# Side-chain replacements in a nanobody directed at a PaaI family thioesterase

A helix-borne phenylalanine, flanked by aliphatic side chains, marked the site examined on the PaaI family thioesterase from Lolliginicoccus. The binder was a 120-residue nanobody. All structures and binding effects were computed rather than measured.

Target sequence: MPPIDTDQPRTRSIINAFIQQSIPAVPRLGIEVVELREGRAVSALPLEGNANHFGAMYAGSLFCAGELLAGVLVAPSFDFAAYYPTVKHLAIDYLRPARTDVLATAELDTTTLERMRADVTAQGRASWQLDVEITDTSGEIVATMSGECQVRSWT

Starting nanobody: QVQLVESGGGLVQAGGSLRLSCAASGSKNMPVRMGWYRQAPGKQREVVATSRLFLGDLYADSVKGRFTISRDNDKNTVDLQMNNLKPEDTADYYCRALIPRPYPKLGSYWGQGTQVTVSS

Folding the sequences together gives this model.
Amino acid sequence: MPPIDTDQPRTRSIINAFIQQSIPAVPRLGIEVVELREGRAVSALPLEGNANHFGAMYAGSLFCAGELLAGVLVAPSFDFAAYYPTVKHLAIDYLRPARTDVLATAELDTTTLERMRADVTAQGRASWQLDVEITDTSGEIVATMSGECQVRSWT
Amino acid sequence: QVQLVESGGGLVQAGGSLRLSCAASGSKNMPVRMGWYRQAPGKQREVVATSRLFLGDLYADSVKGRFTISRDNDKNTVDLQMNNLKPEDTADYYCRALIPRPYPKLGSYWGQGTQVTVSS
């Protein structure tokens, strides 16, 4: 369950609408952002419609659920009229079969966000490390992701 | 082709209210900013209110507490509720949208305007 007292429901609702309009392949997999606040994002991916021929979660769907968080995680902190997110590198390790719905979780601490704000002010861009944990309904980690992302000014 | 269409302008007595609406169409991407500008006769165009997609809304000092911007992200519309109108609010009101484009570029689009007249 997402923490109610730290979630930003207005921002979460807007990001899901943005994804539906701009990246419709994502909601066709059933992926939805279910928690979003400054420094924390969670997406949900249903097993229904995403199972492979063995009944486990399709690896491509797992990647999509986590990769989505590269932009989603920074949305509460950076004005997308001034900046846009990009992914430079992203890798996934598949640790065990996922046989339930899953959650993909990513966080950024306040120190990293403060550094990123200084970097975009000084250089028009900031690099940051994305780490994602993908967990099943029992809380077991089924995959992890790591990568390098950026927030860049439009100019 | 992106189009912005404003509506809701008209003549109103001082102290009255109007609601402007703007609909953006013709883009696959949701606008990352929608807002309202106004231009009074003989004056420069000025920002009135801005709806930022993921952050809080911004207002010109002259309208804070009287005007409220709101956005319907499903329809890509932005409304401006104008209360306690004053004769100095008389202007042509224009909708603007900023929309992401390929090779990362931010497109800026304007509506044709809607006239608001506030009589004393």

Numbering is sequential along each chain and follows no antibody scheme. In the starting model, that phenylalanine, target F18, met binder M30 from CDR1 and L53 and F54 from CDR2. Binder R33 formed a salt bridge with target D79, and CDR3 lay against target A81, Y84 and W154. Each variant was built on, and compared with, the best design so far, termed the parent.

## 1. F54L and G56E

After F54L and G56E in CDR2, predicted affinity was higher. Binder F54 had contacted target I14, I15, F18, A75 and F80, whereas leucine lay against T11, I14, A75 and P76. Binder E56 only grazed target M1. Elsewhere, binder V32 gained target F18, L53 gained target F80, and R52 formed a salt bridge with target D79. The smaller leucine may have let its neighbours settle closer, although neither replacement was isolated. Both were carried forward.

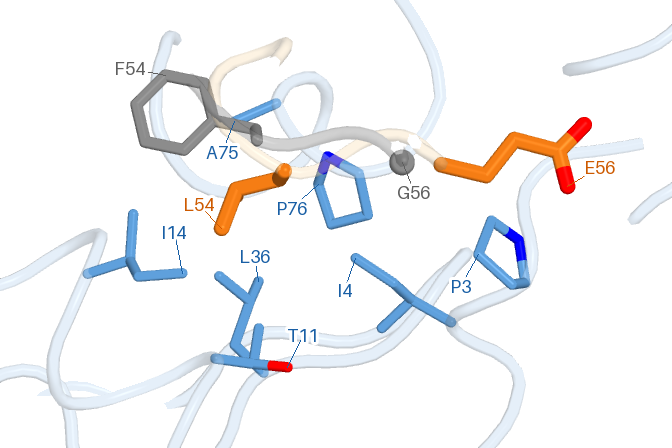
F54L and G56E near target I4, T11, I14, A75 and P76, with old side chains gray, new ones orange and target residues blue. Throughout, dashed lines are the polar contacts of just the one model drawn; some don't hold up in repeat predictions, and the text doesn't count them.

## 2. M30H, R33V and L55K

Modelled binding after M30H, R33V and L55K was far weaker. In the parent, binder M30 had rested on target A17, F18 and Q21, R33 had paired with target D79, and L55 had touched target S77 and D79. The variant could not be placed reliably, so the cause remained unresolved, though polar histidine may have suited the methionine's largely nonpolar site poorly. The parent was retained.

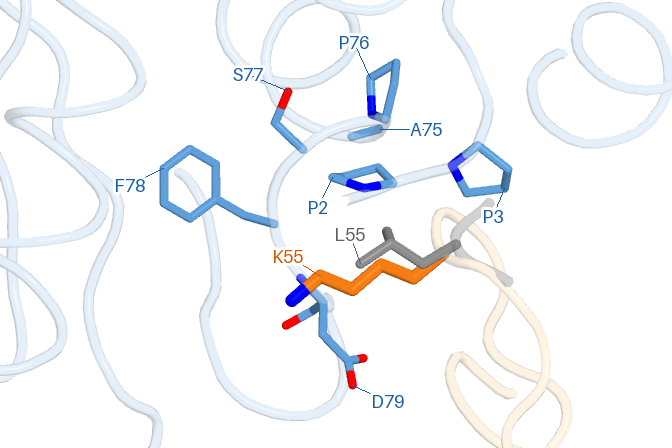
L55K, with the variant laid onto the parent's pose, near target P76, S77, F78 and D79.

## 3. L54F, R101G and S108D

With L54F, R101G and S108D, the binder was predicted to grip the target more loosely than the parent. Binder F54 recovered its original contacts, while those recently gained by V32, R52 and L53 disappeared. CDR3 positions 101 and 108 had no persistent target contact before or after. This reversal suggested that the ring hindered its neighbours, without excluding indirect CDR3 effects. None of the replacements was kept.

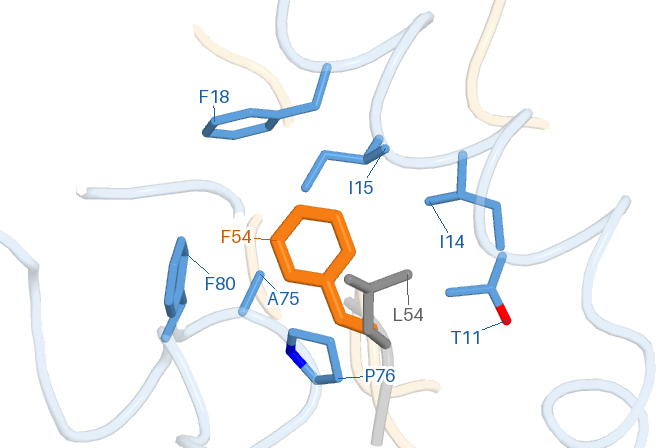
L54F among target I14, I15, F18, A75 and F80.

## 4. L54I

Computed binding by the L54I variant resembled that of the parent. Isoleucine preserved the contacts with target T11, I14, A75 and P76 and added target I4, which binder L55 also reached. The pocket appeared to accept either aliphatic isomer, and the extra contacts brought no evident advantage. Leucine stayed.

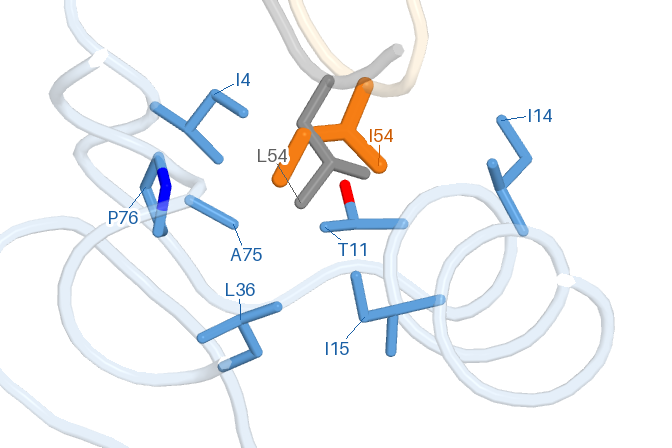
L54I among target I4, T11, I14, A75 and P76.

## 5. K28T, N29R and E56A

Together, K28T, N29R and E56A helped predicted binding. Binder R29 rested against target S22 and A56 against target M1, where their predecessors had made only glancing contact. Binder T28 remained peripheral, brushing target Q21 and S22. Closer packing at these two edges of the interface could explain the gain, but the contributions were not separable. This variant became the parent.

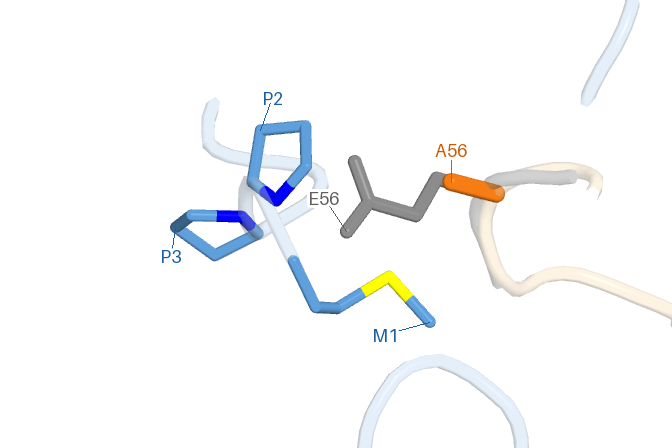
E56A beside target M1, P2 and P3.

## 6. A56D and K105E

Introducing A56D and K105E left modelled binding steady. Binder position 56 exchanged its contact with target M1 for one with P2, and position 105 skimmed target W154 with either charge. The target's N-terminal loop may have been pliable enough to accommodate aspartate. The parent was unchanged.

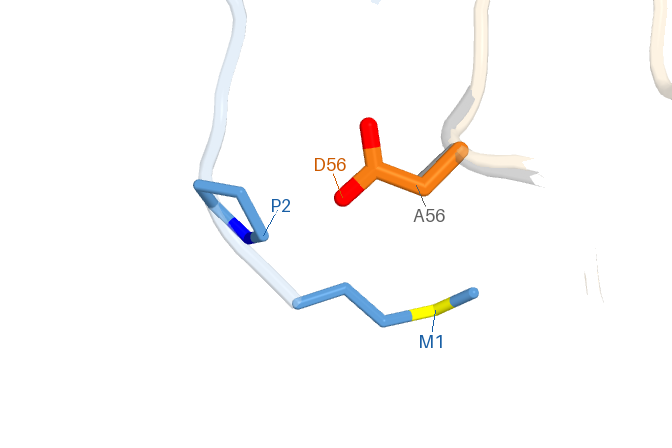
A56D beside target M1 and P2.

## 7. K105E

After K105E alone, predicted affinity was about the same. Glutamate, like lysine, made only marginal contact with target W154, consistent with a position where charge mattered little. The replacement was not adopted from this variant.

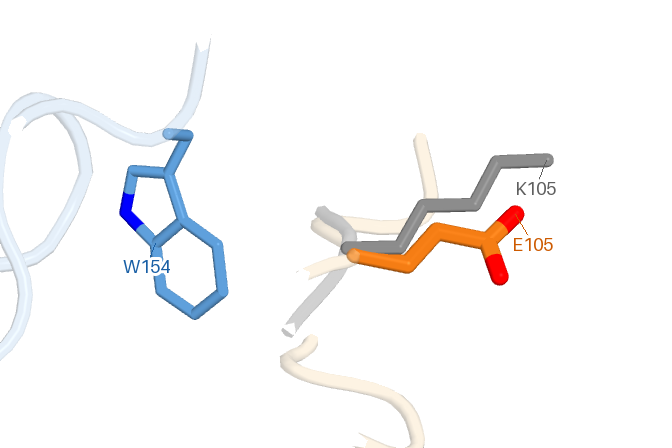
K105E beside target W154.

## 8. L54F, A56D and I99L

Computed binding after L54F, A56D and I99L was far weaker. Binder F54 again reached target I15, F18 and F80, D56 had no lasting contact, and position 99 stayed off the target. Although binder L55 gained target P76, V32 lost target F18, and target S22 lost both its contact with R29 and its backbone hydrogen bond with M30. Both returns to phenylalanine thus separated binder V32 from target F18, suggesting that the ring displaced CDR1, though the accompanying replacements may have contributed. The variant was discarded.

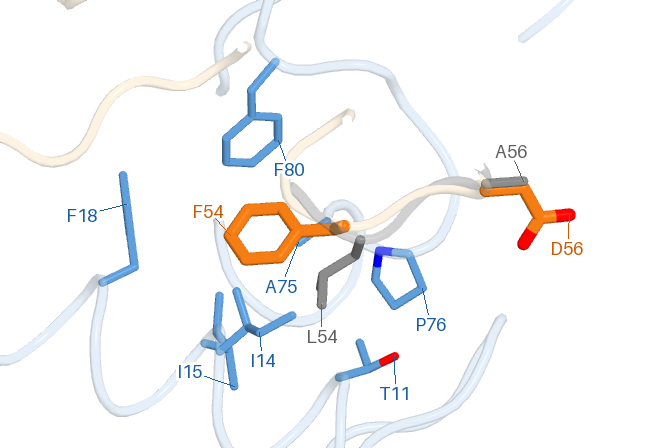
L54F and A56D, shown with target I14, I15, F18, A75 and F80.

## 9. L58E, P104R and K105E

With L58E, P104R and K105E, the binder was expected to hold the target more tightly than the parent. The contacts did not explain this. Binder position 58 had no stable partner, E105 still grazed target W154, and R104 lay on target Y84 as proline had, while approaching the like charge of target R152. Since K105E alone had been neutral, the gain probably involved L58E, P104R or the combination. All three were carried forward.

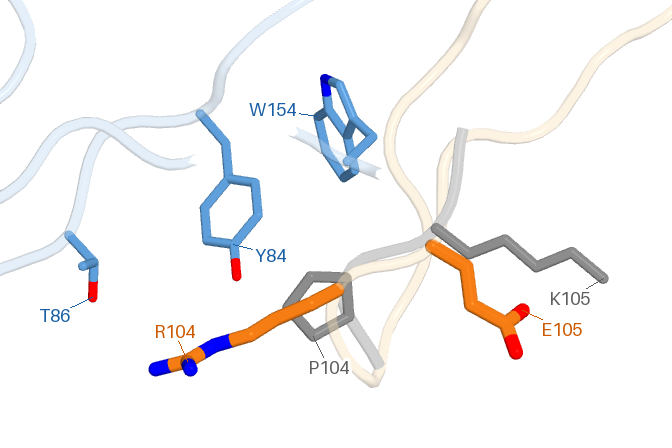
P104R and K105E near target Y84, T86 and W154.

## 10. L53M

Predicted binding by the L53M variant was comparable to the parent's. Binder L53 had contacted target I14 and F18, whereas methionine contacted F18 and F80. One hydrophobic partner was traded for another, apparently an even exchange, and leucine was retained.

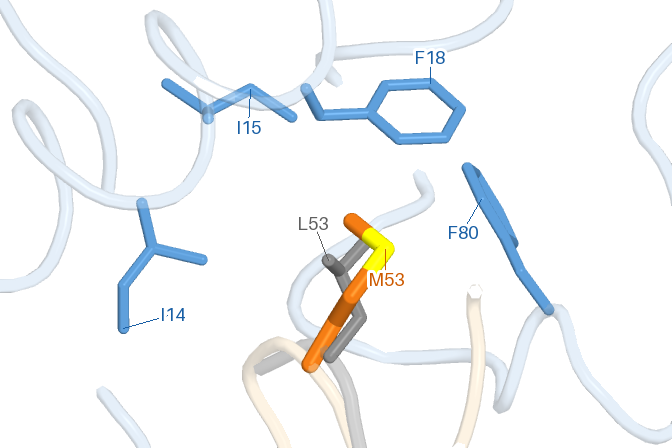
L53M among target I14, I15, F18 and F80.

## 11. R33N

The R33N replacement in CDR1 helped modelled binding. Asparagine kept the contact with target A81 but gave up the salt bridge to target D79, so contacts alone did not account for the gain. Binder R52 could also pair with that aspartate, and a second arginine nearby may have cost more in repulsion or desolvation than it returned. This variant became the parent.

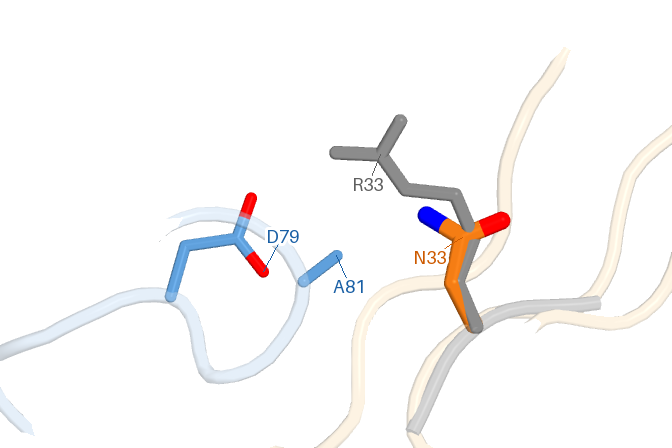
R33N beside target D79 and A81.

## 12. M30W and R104I

Introducing M30W and R104I gave looser predicted binding. Tryptophan still covered target A17, F18 and Q21, but the backbone hydrogen bond to target S22 was lost, as were the hydrogen bonds from binder framework residues N73 and N76 to target Q21. Binder I104 kept target Y84 and added W154. The bulky indole plausibly disturbed the polar contacts along the helix, although it was not tested alone. Neither replacement was kept.

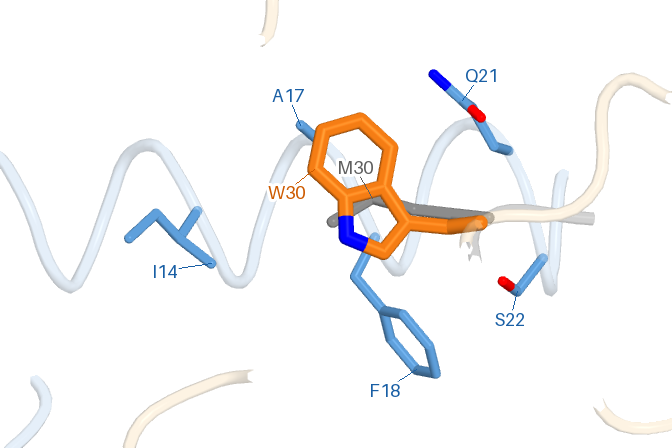
M30W against target A17, F18, Q21 and S22.

## 13. L54H and D57P

After L54H and D57P, computed affinity was far lower. In the parent, binder L54 had nestled among target I4, T11, I14, A75 and P76, and D57 had hydrogen-bonded to the backbone of target M1. No dependable arrangement of the new complex emerged. Histidine may have been too polar for the pocket, while proline would remove the hydrogen bond and could distort CDR2. The parent stood.

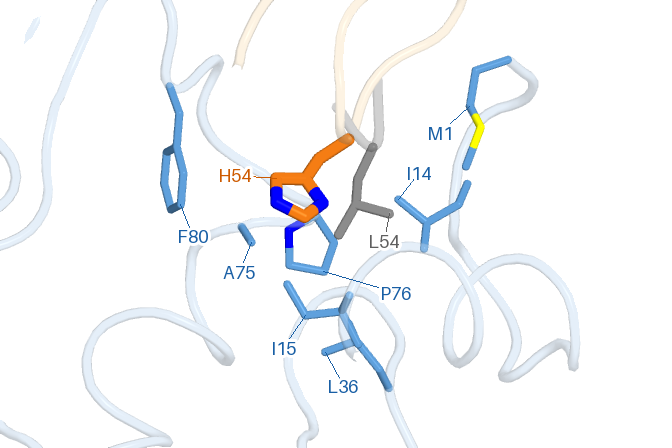
L54H, with the variant laid onto the parent's pose, near target I14, I15, A75, P76 and F80.

## 14. R29K and D57Y

Predicted binding after R29K and D57Y was far weaker. Binder R29 had leaned on target S22 and D57 had bonded to the target M1 backbone, but the variant's placement was too uncertain to assign contacts. Lysine preserved the charge, making the large aromatic at position 57 the likelier, though unproven, cause. Both replacements were dropped.

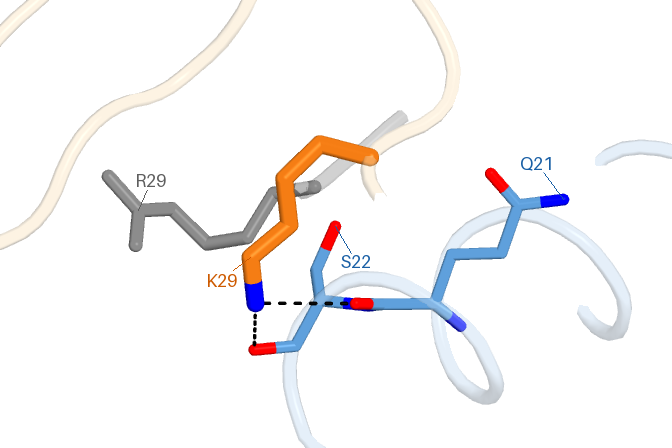
R29K beside target Q21 and S22.

## 15. T28A, R29Y and L98V

With T28A, R29Y and L98V, the modelled grip on the target was looser than the parent's. Binder A28 brushed target Q21 and S22, Y29 maintained contact with target S22, and V98 met target A81 more fully than leucine had. These contacts offered no clear reason for the decline, and the parent was kept.

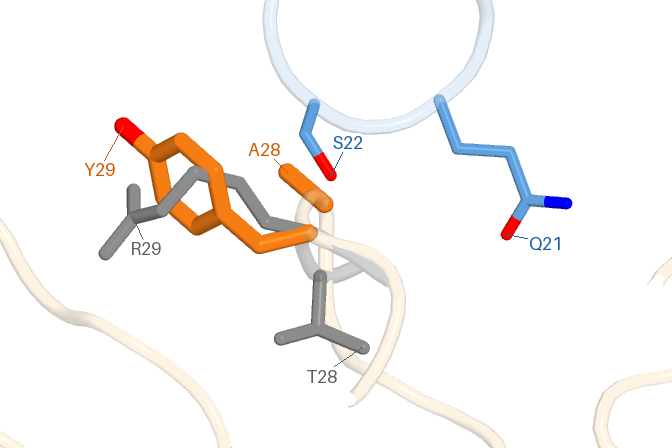
R29Y and T28A beside target Q21 and S22.

## 16. D57E

Computed binding by the D57E variant resembled that of the parent. The longer side chain exchanged the hydrogen bond to the target M1 backbone for a salt bridge with target R10. Either carboxylate therefore found a polar partner, which may explain the tolerance. Aspartate was retained.

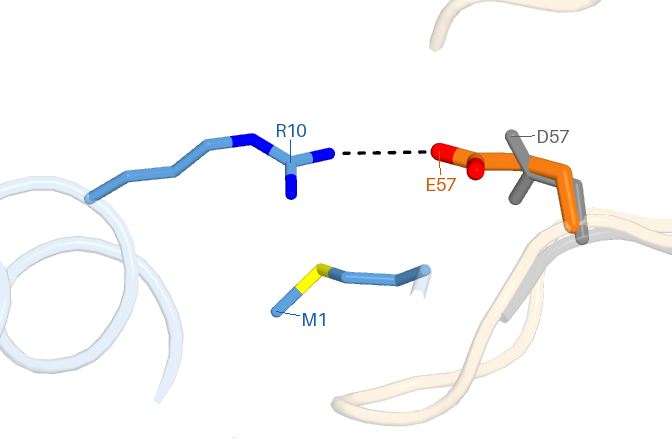
D57E with target M1 and R10.

## Final design and preferences of the site

Variant 11 was the best overall, with far stronger predicted binding than the starting nanobody. It carried K28T, N29R, R33N, F54L, G56A, L58E, P104R and K105E.

Final sequence: QVQLVESGGGLVQAGGSLRLSCAASGSTRMPVNMGWYRQAPGKQREVVATSRLLLADEYADSVKGRFTISRDNDKNTVDLQMNNLKPEDTADYYCRALIPRPYRELGSYWGQGTQVTVSS

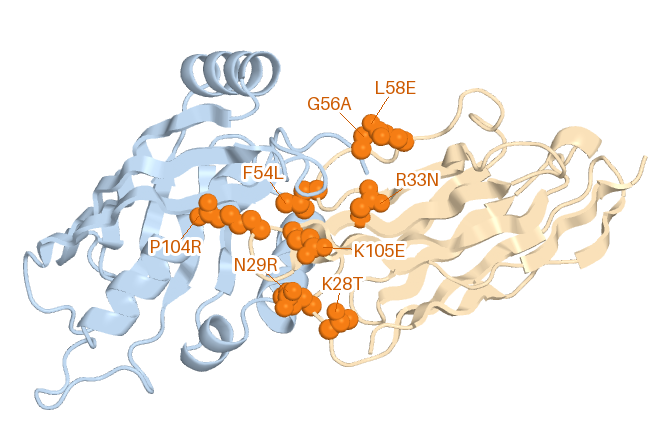
The final complex, with the target pale blue, the binder pale orange and side chains that differ from the start as orange spheres.

The predictions favored moderately sized hydrophobic side chains at the centre of the interface. Binder M30, V32 and L53 surrounded target F18, with methionine tolerated at 53, while leucine or isoleucine at 54 fitted between target I14, A75 and P76. In CDR3, P100 and L106 covered target W154, and R104 lay on target Y84.

Around this core, the favored models kept hydrogen bonds from binder M30, N73 and N76 to target Q21 and S22, with binder R29 alongside. They paired target D79 with binder R52 and preferred asparagine to arginine at 33, the only gain traced to a single replacement. Near the target's N-terminus, they accepted alanine or aspartate at binder position 56 and either acidic residue at 57.

The predictions disfavored variants with ring-bearing side chains at binder positions 30 or 54, proline or tyrosine at 57, or lysine or tyrosine at 29. Each of these came with other replacements, so the individual cautions remain inferences, with the most consistent evidence against phenylalanine at 54.